Improving a minibinder against a bacterial RidA protein

The target is a bacterial protein of the RidA family. The site on it is made of helices and their adjoining loops, where a patch of leucine and phenylalanine side chains lies among polar and charged residues.

Target sequence: MRELIQTENAPNAVGTYSQAVSAGGFLYTSGQVGINPATGKMVSNDVKPQCLQVLKNILAILEAKNLSLVNIVKLNVYLKDLNDFSILNETFIEFFGKTNFPARSTVEVAGLPLGARVEIDCIAIES

Starting minibinder, 80 residues: DEEGGGEEPESLAELREALKRAKKIEDMDEFVRAMRRILRRAIASGVSESLVQSLRNVRDLREAPYALRFSIDLLIKKMR

In silico complex, binder last:
Amino acid sequence: MRELIQTENAPNAVGTYSQAVSAGGFLYTSGQVGINPATGKMVSNDVKPQCLQVLKNILAILEAKNLSLVNIVKLNVYLKDLNDFSILNETFIEFFGKTNFPARSTVEVAGLPLGARVEIDCIAIES
Amino acid sequence: DEEGGGEEPESLAELREALKRAKKIEDMDEFVRAMRRILRRAIASGVSESLVQSLRNVRDLREAPYALRFSIDLLIKKMR
């Protein structure tokens, strides 16, 4: 049976989706963009502040199930501009530290919600 | 007038304050020692398993400084 996950520490799901769904020993987040949940607004026009906020939003969703970064199995990253790839990597080092990175896919997309420059979704294991 | 309003268990409030002090520690060895002590106090005080797991998660973020600081803030908020 699946469980719908919600926390006020990440942007509210205001459409036809949940912040995350837990099923079969895994947690699946919706894609996160760089919205500050306290203000409801994009934190910056720049990709690095947006990426940090995205990772904070994902971590907040994981913490709602008492999970943390070590539980992340896969991140799917969607960039508006693939030239931001090096900034993405620098941000990941700052956020995750230097080792034990999850699996990751990164692609360029034609558009993202709300004019975002980055969106990330997450699959985590609940063990 | 003040009966029952806004009171939290003394052990939880003490743990929350200890965590706020630990957040200010810049030396990682000192931080890890502080977190181990807070975790031992939490277990001895019989706090929820959810809180114990959250404290373990924070301890394990010692090599991820941005995630660590954010997780401490989340945990402090949950302890209110």

At the outset, the binder's helix 3 meets target Asn66, Ser68 and Leu69, while its helix 4 runs from target Phe95 across Leu59 and Ala60 to Asn9. Each mutant is made from the best design so far, called the current lead, and compared with it. All structures and binding effects here come from computation, not experiment.

With S50Q and A67G, predicted affinity stands far below that of the starting design. Binder Ser50 hydrogen-bonds to target Asn66, and binder Ala67 rests against target Leu69 and Phe95, but the mutant cannot be placed reliably on the target. Glycine removes a nonpolar methyl group and tends to loosen helices, while the longer glutamine may overshoot serine's partner. Either could be responsible.

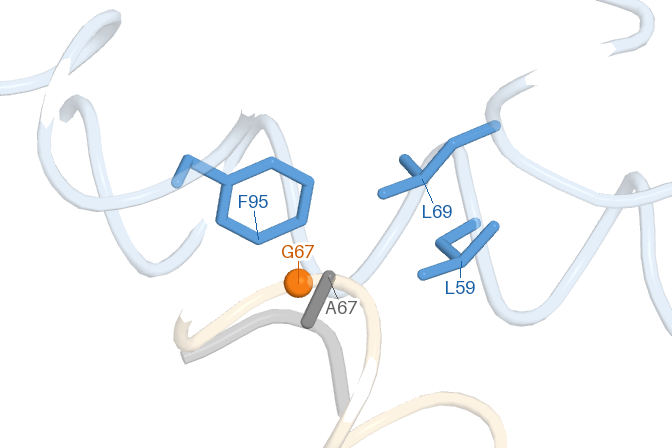
A67G beside target Leu59, Leu69 and Phe95, with the old side chain in gray, the new in orange and target residues in blue. In every panel, a dashed line is a polar contact in that particular model; the description keeps to bonds found in a majority of the models.

The model says A67S with F70R greatly weakens the interface. In the current lead, Phe70 lies across target Lys56, Leu59 and Ala60, one helical turn from binder Ala67. No convincing complex emerges for the mutant. Both substitutions bring polar groups to a largely nonpolar surface, and the arginine may also be repelled by target Lys56.

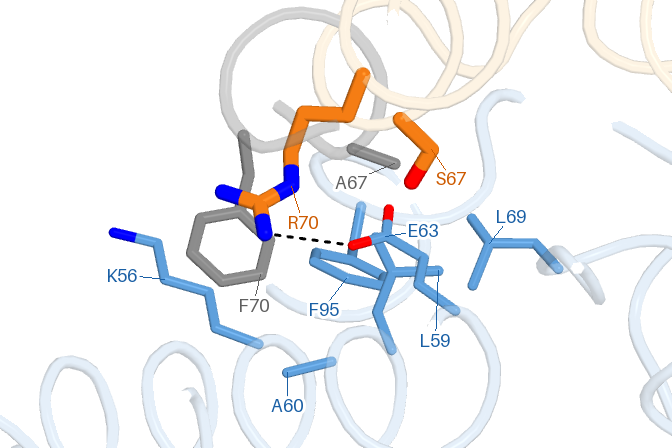
A67S and F70R with target Lys56, Leu59, Ala60, Leu69 and Phe95.

After Y66H, predicted binding is about unchanged. Histidine sits against target Glu94 and Phe95 just as tyrosine does, which suggests that a smaller ring serves equally well at this end of binder helix 4. The starting design remains the current lead.

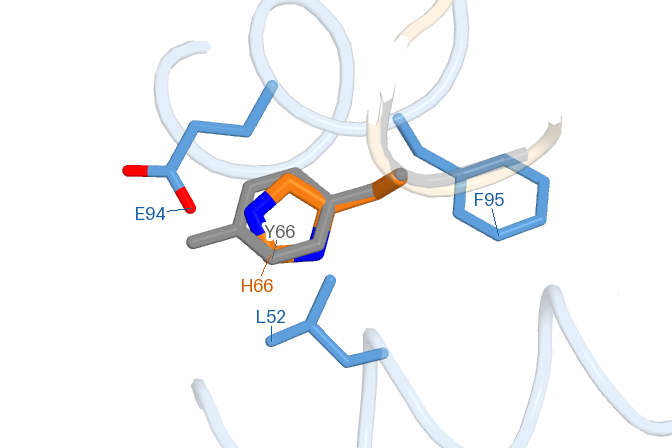
Y66H near target Leu52, Glu94 and Phe95.

Computed affinity after L61R falls below that of the current lead. Binder Leu61, in helix 3, makes a hydrophobic contact with target Leu69, and with arginine there the binding mode becomes uncertain. A charged side chain is probably a poor cover for the target's leucine.

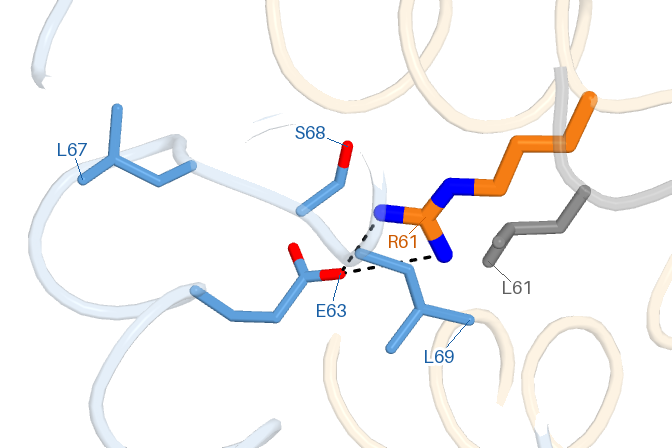
L61R near target Glu63, Leu67, Ser68 and Leu69.

The model says E63D, in the binder loop between helices 3 and 4, strengthens the interface. Glutamate and aspartate both only graze target Phe96 and Gly97, so the contacts do not explain the gain. The shorter acid may suit the shape of the loop. This mutant becomes the current lead.

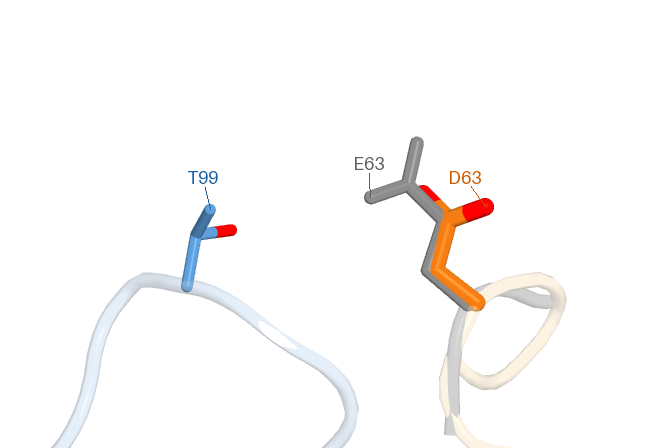
The binder's E63D with target Thr99.

After L61F, D63L and L74R together, binding is expected to be sharply reduced. In the current lead, Leu61 touches target Leu69, Asp63 brushes target Phe96 and Gly97, and Leu74 lies against target Asn9 and Ala60. The mutant has no dependable bound arrangement. A bulkier ring, an altered loop or a charge in place of a packed leucine could each contribute.

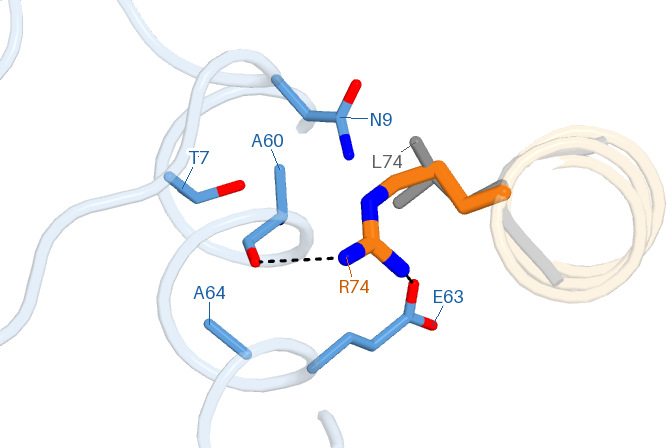
L74R among target Thr7, Asn9, Ala60, Glu63 and Ala64.

Predicted affinity after Y66I stands above that of the current lead. In that design, binder Tyr66 contacts target Leu52, Lys56 and Phe95 and hydrogen-bonds to the lysine. Isoleucine gives up this bond and settles against target Leu52, Glu94 and Phe95. Since histidine only matched tyrosine, a compact nonpolar fit seems more useful here than a ring or a polar group. Y66I is carried forward.

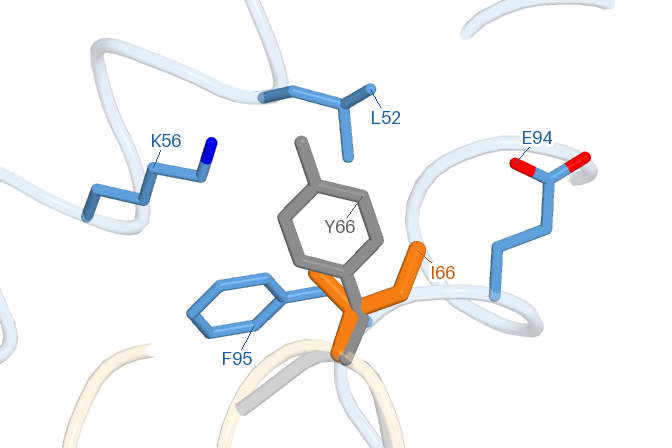
Y66I with target Leu52, Lys56, Glu94 and Phe95.

The model says R41H leaves the interface much as it is. Neither arginine nor histidine at this position in binder helix 2 keeps in contact with the target, which probably explains the indifference. The substitution is not kept.

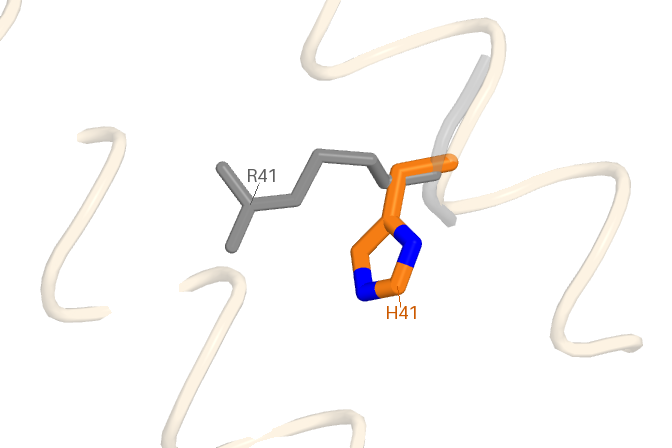
R41H, with no target residue near enough to draw.

With I66Y and S71N, predicted binding is greatly reduced. Binder Ile66 packs against target Leu52, Glu94 and Phe95, and binder Ser71 hydrogen-bonds to target Glu63, whereas the mutant's placement is too uncertain to assign contacts. Restoring tyrosine undoes an earlier gain, but the result is also the previous lead with only S71N added. That lead had a defined complex, so asparagine appears to fit poorly, perhaps because its amide sits at the wrong distance or angle.

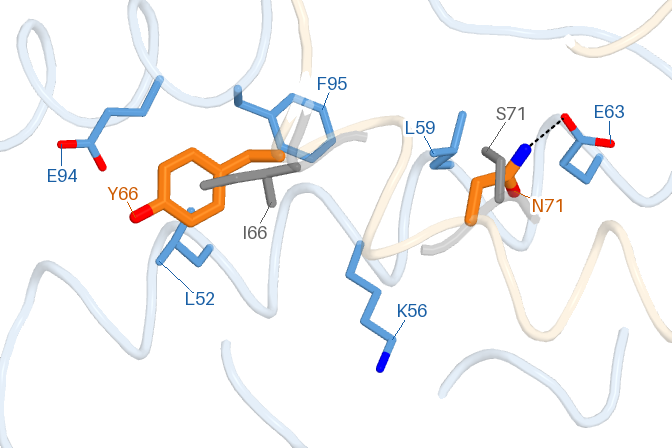
I66Y and S71N with target Leu52, Lys56, Leu59, Glu63 and Phe95.

Modelled affinity after A67M and F70E lies far below that of the current lead. No credible complex replaces the one in which binder Ala67 meets target Leu69 and Phe95 and binder Phe70 covers target Lys56, Leu59 and Ala60. Methionine may be too large for alanine's space. Glutamate could in principle pair with the lysine, but would be a poor match for the nonpolar residues beside it.

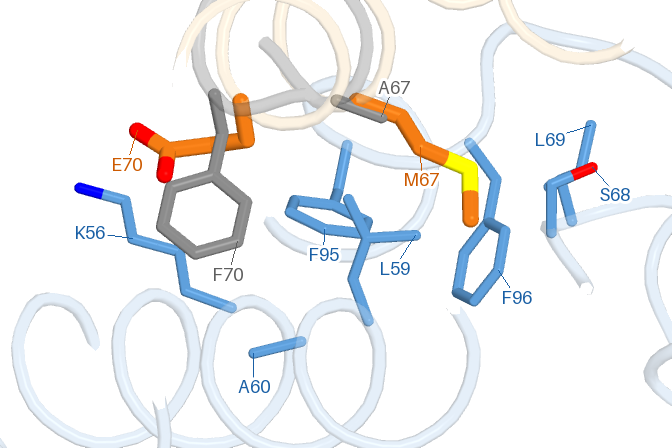
A67M and F70E with target Lys56, Leu59, Ala60, Leu69 and Phe95.

The model says E10W, L15I and L68A together strengthen the interface. They lie in a binder loop, helix 1 and helix 4 respectively, and none has a lasting target contact before or after. The contacts offer no explanation, though an effect on the binder's own fold is possible. All three pass into the current lead, with their separate contributions unknown.

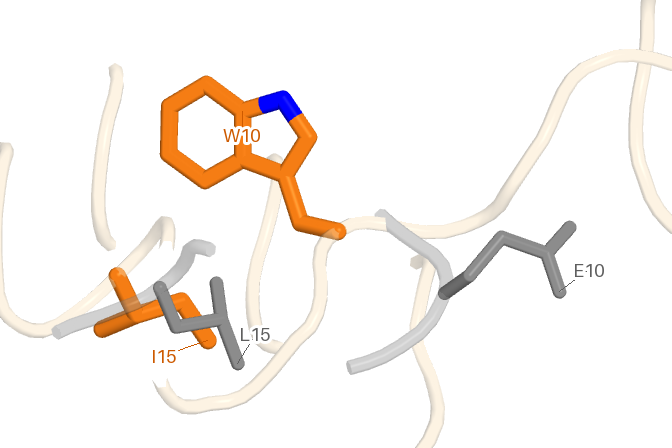
E10W and L15I, with no target residue close enough to show.

Binding after L55I is predicted to stay about the same. Although this position is in binder helix 3, neither leucine nor its isomer engages the target steadily. The current lead keeps Leu55.

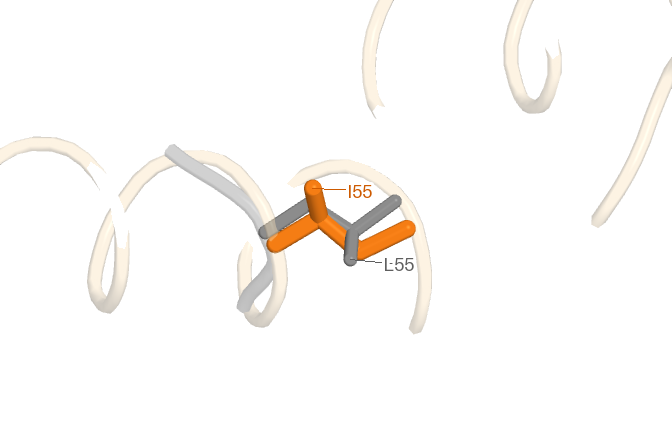
L55I, with no target residue within drawing distance.

With N57E, F70V and K77R, computed affinity drops far below that of the current lead. Binder Asn57 hydrogen-bonds to the backbone of target Asn66 and leans on target Ser68, binder Phe70 spans its patch around target Leu59, and binder Lys77 hydrogen-bonds to target Asn9. The mutant finds no well-defined position. Glutamate lacks asparagine's hydrogen-bond donor, valine has much less reach than phenylalanine, and arginine reshapes the charged tip, so the loss may have several causes.

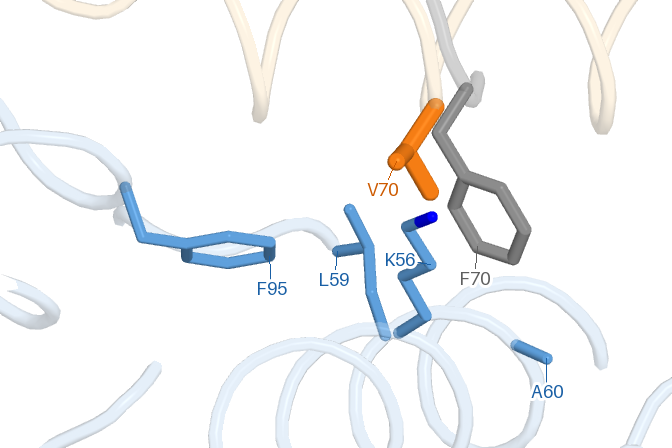
F70V with target Lys56, Leu59, Ala60 and Phe95.

The model says S50L with D63S weakens the interface. Binder Ser50 bonds to target Asn66 through both its backbone and its hydroxyl, and leucine retains only the backbone interaction. The binder's new Ser63 skims target Phe96 and Gly97, much as the aspartate skims Gly97. The missing hydroxyl is a plausible cause, but so is the loss of an aspartate that helped earlier.

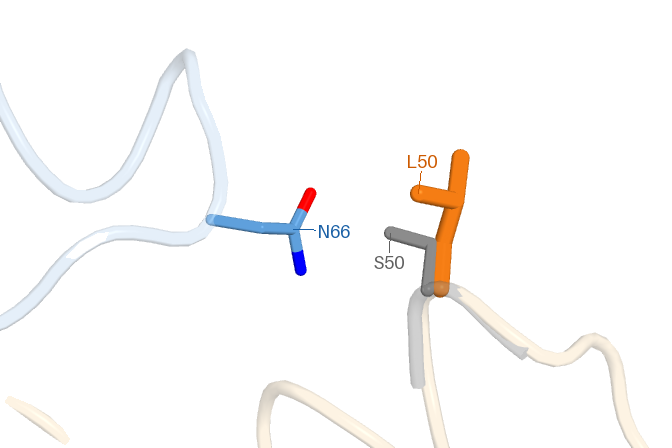
S50L beside target Asn66.

After M28A and S71Q, predicted binding improves. Binder position 28, in helix 2, has no persistent target contact with either side chain. Binder Gln71 keeps serine's hydrogen bond to target Glu63, adds bonds to target Ser68 and the backbone of Leu67, and packs against target Leu59. Target Glu63 also gains a hydrogen bond from binder Ser54, packing from binder Leu74 and a salt bridge with binder Lys78. Glutamine, one methylene longer than asparagine, may reach partners that the shorter residues miss, though a contribution from M28A cannot be excluded. Both substitutions join the current lead.

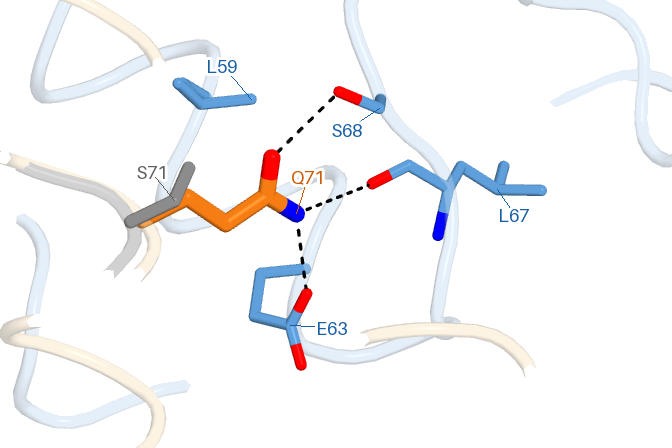
S71Q with target Leu59, Glu63, Leu67 and Ser68.

Expected affinity after V52I, A67G and Q71S stands far below that of the current lead. Binder position 52 makes no steady contact either way. Binder Gly67 only brushes target Leu59, Leu69 and Phe95, where alanine packed against the latter two, and binder Ser71 keeps just the bond to target Glu63. Binder Ser54 and Lys78 lose their links to that glutamate, and binder Ser50 loses its backbone bond to target Asn66. Thinner packing and a diminished polar network probably both count.

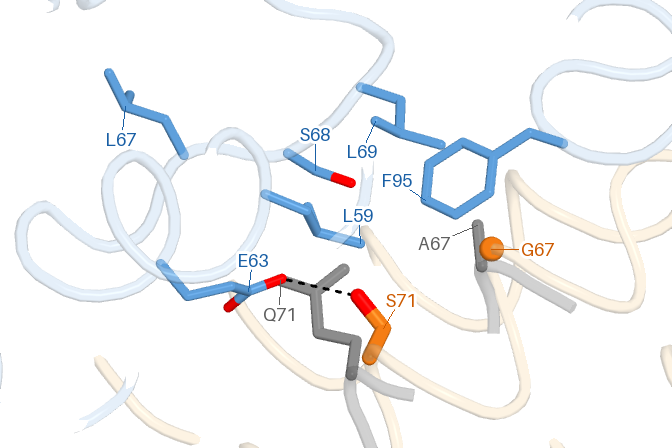
Q71S and A67G with target Leu59, Glu63, Leu67, Ser68, Leu69 and Phe95.

The model says S54D, L75F and K77E severely weaken the interface. Binder Ser54 hydrogen-bonds to target Glu63 and Asn66. Aspartate keeps the asparagine bond but puts a negative charge next to the glutamate. Binder Phe75 presses on target Glu63, which leucine hardly reached, while binder Glu77 loses lysine's bond to target Asn9. Binder Gln71 also lets go of target Glu63 and the Leu67 backbone. Charge repulsion is a likely contributor, although these effects cannot be separated.

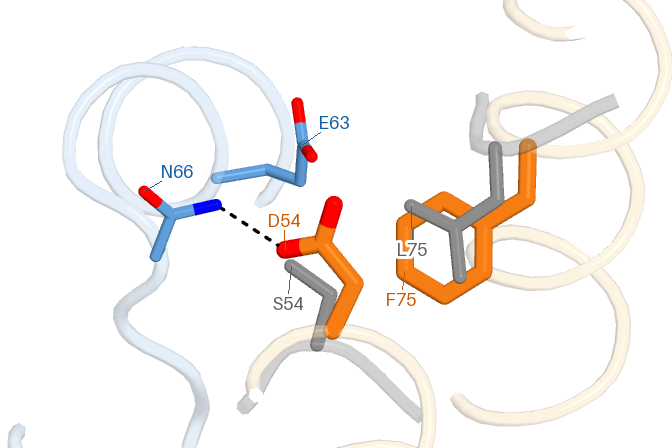
S54D and L75F beside target Glu63 and Asn66.

With K77Q, predicted binding is essentially unchanged. Glutamine preserves the hydrogen bond to target Asn9. Since glutamate did not, this binder position may call for a hydrogen-bond donor more than a positive charge. The current lead keeps Lys77.

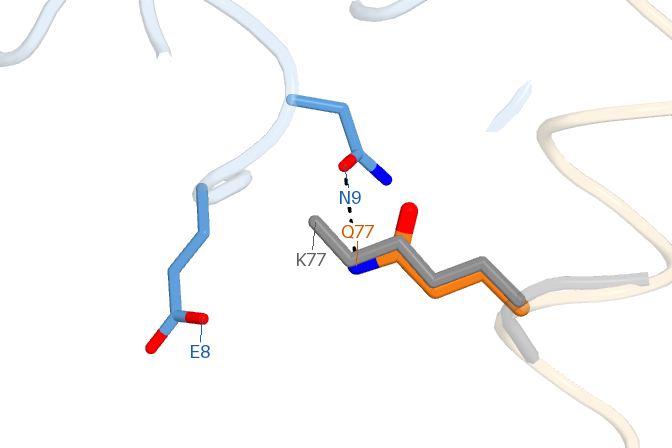
K77Q beside target Glu8 and Asn9.

The best design overall is the one produced by M28A and S71Q, which also carries E10W, L15I, E63D, Y66I and L68A. It is predicted to bind far better than the starting design, and its interface is modelled with confidence.

Final sequence: DEEGGGEEPWSLAEIREALKRAKKIEDADEFVRAMRRILRRAIASGVSESLVQSLRNVRDLRDAPIAARFQIDLLIKKMR

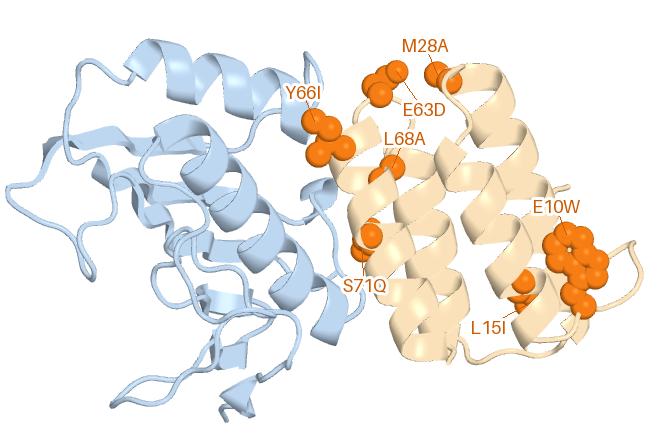
The whole final complex, with the target in pale blue, the binder in pale orange and side chains that differ from the start as orange spheres.

Against this target, the predictions favor a binder with a closely fitted nonpolar face: Leu61 on target Leu69, Ala64 on target Phe96, a compact Ile66 by target Glu94 and Phe95, a small Ala67 against target Leu69 and Phe95, and a broad Phe70 over target Lys56, Leu59 and Ala60. Binder Leu74 extends this face toward target Asn9.

Beside that face, they favor polar side chains of suitable reach. Binder Ser50, Ser54 and Asn57 hold target Asn66, while binder Ser54, Gln71 and Lys78 surround target Glu63, with the glutamine also reaching the target loop at Leu67 and Ser68. Either lysine or glutamine at binder position 77 serves target Asn9. Aspartate is preferred at binder position 63 despite its minimal contact, and changes away from the interface can help too.

The predictions disfavor arginine at binder position 61 and asparagine at 71. On the weaker evidence of combined substitutions, they also argue against giving the binder charged or smaller residues at 70, glycine, serine or methionine at 67, arginine at 74, larger residues at 50, or acids at 54, 57 and 77, where a negative charge would approach target Glu63 or replace a hydrogen-bond donor.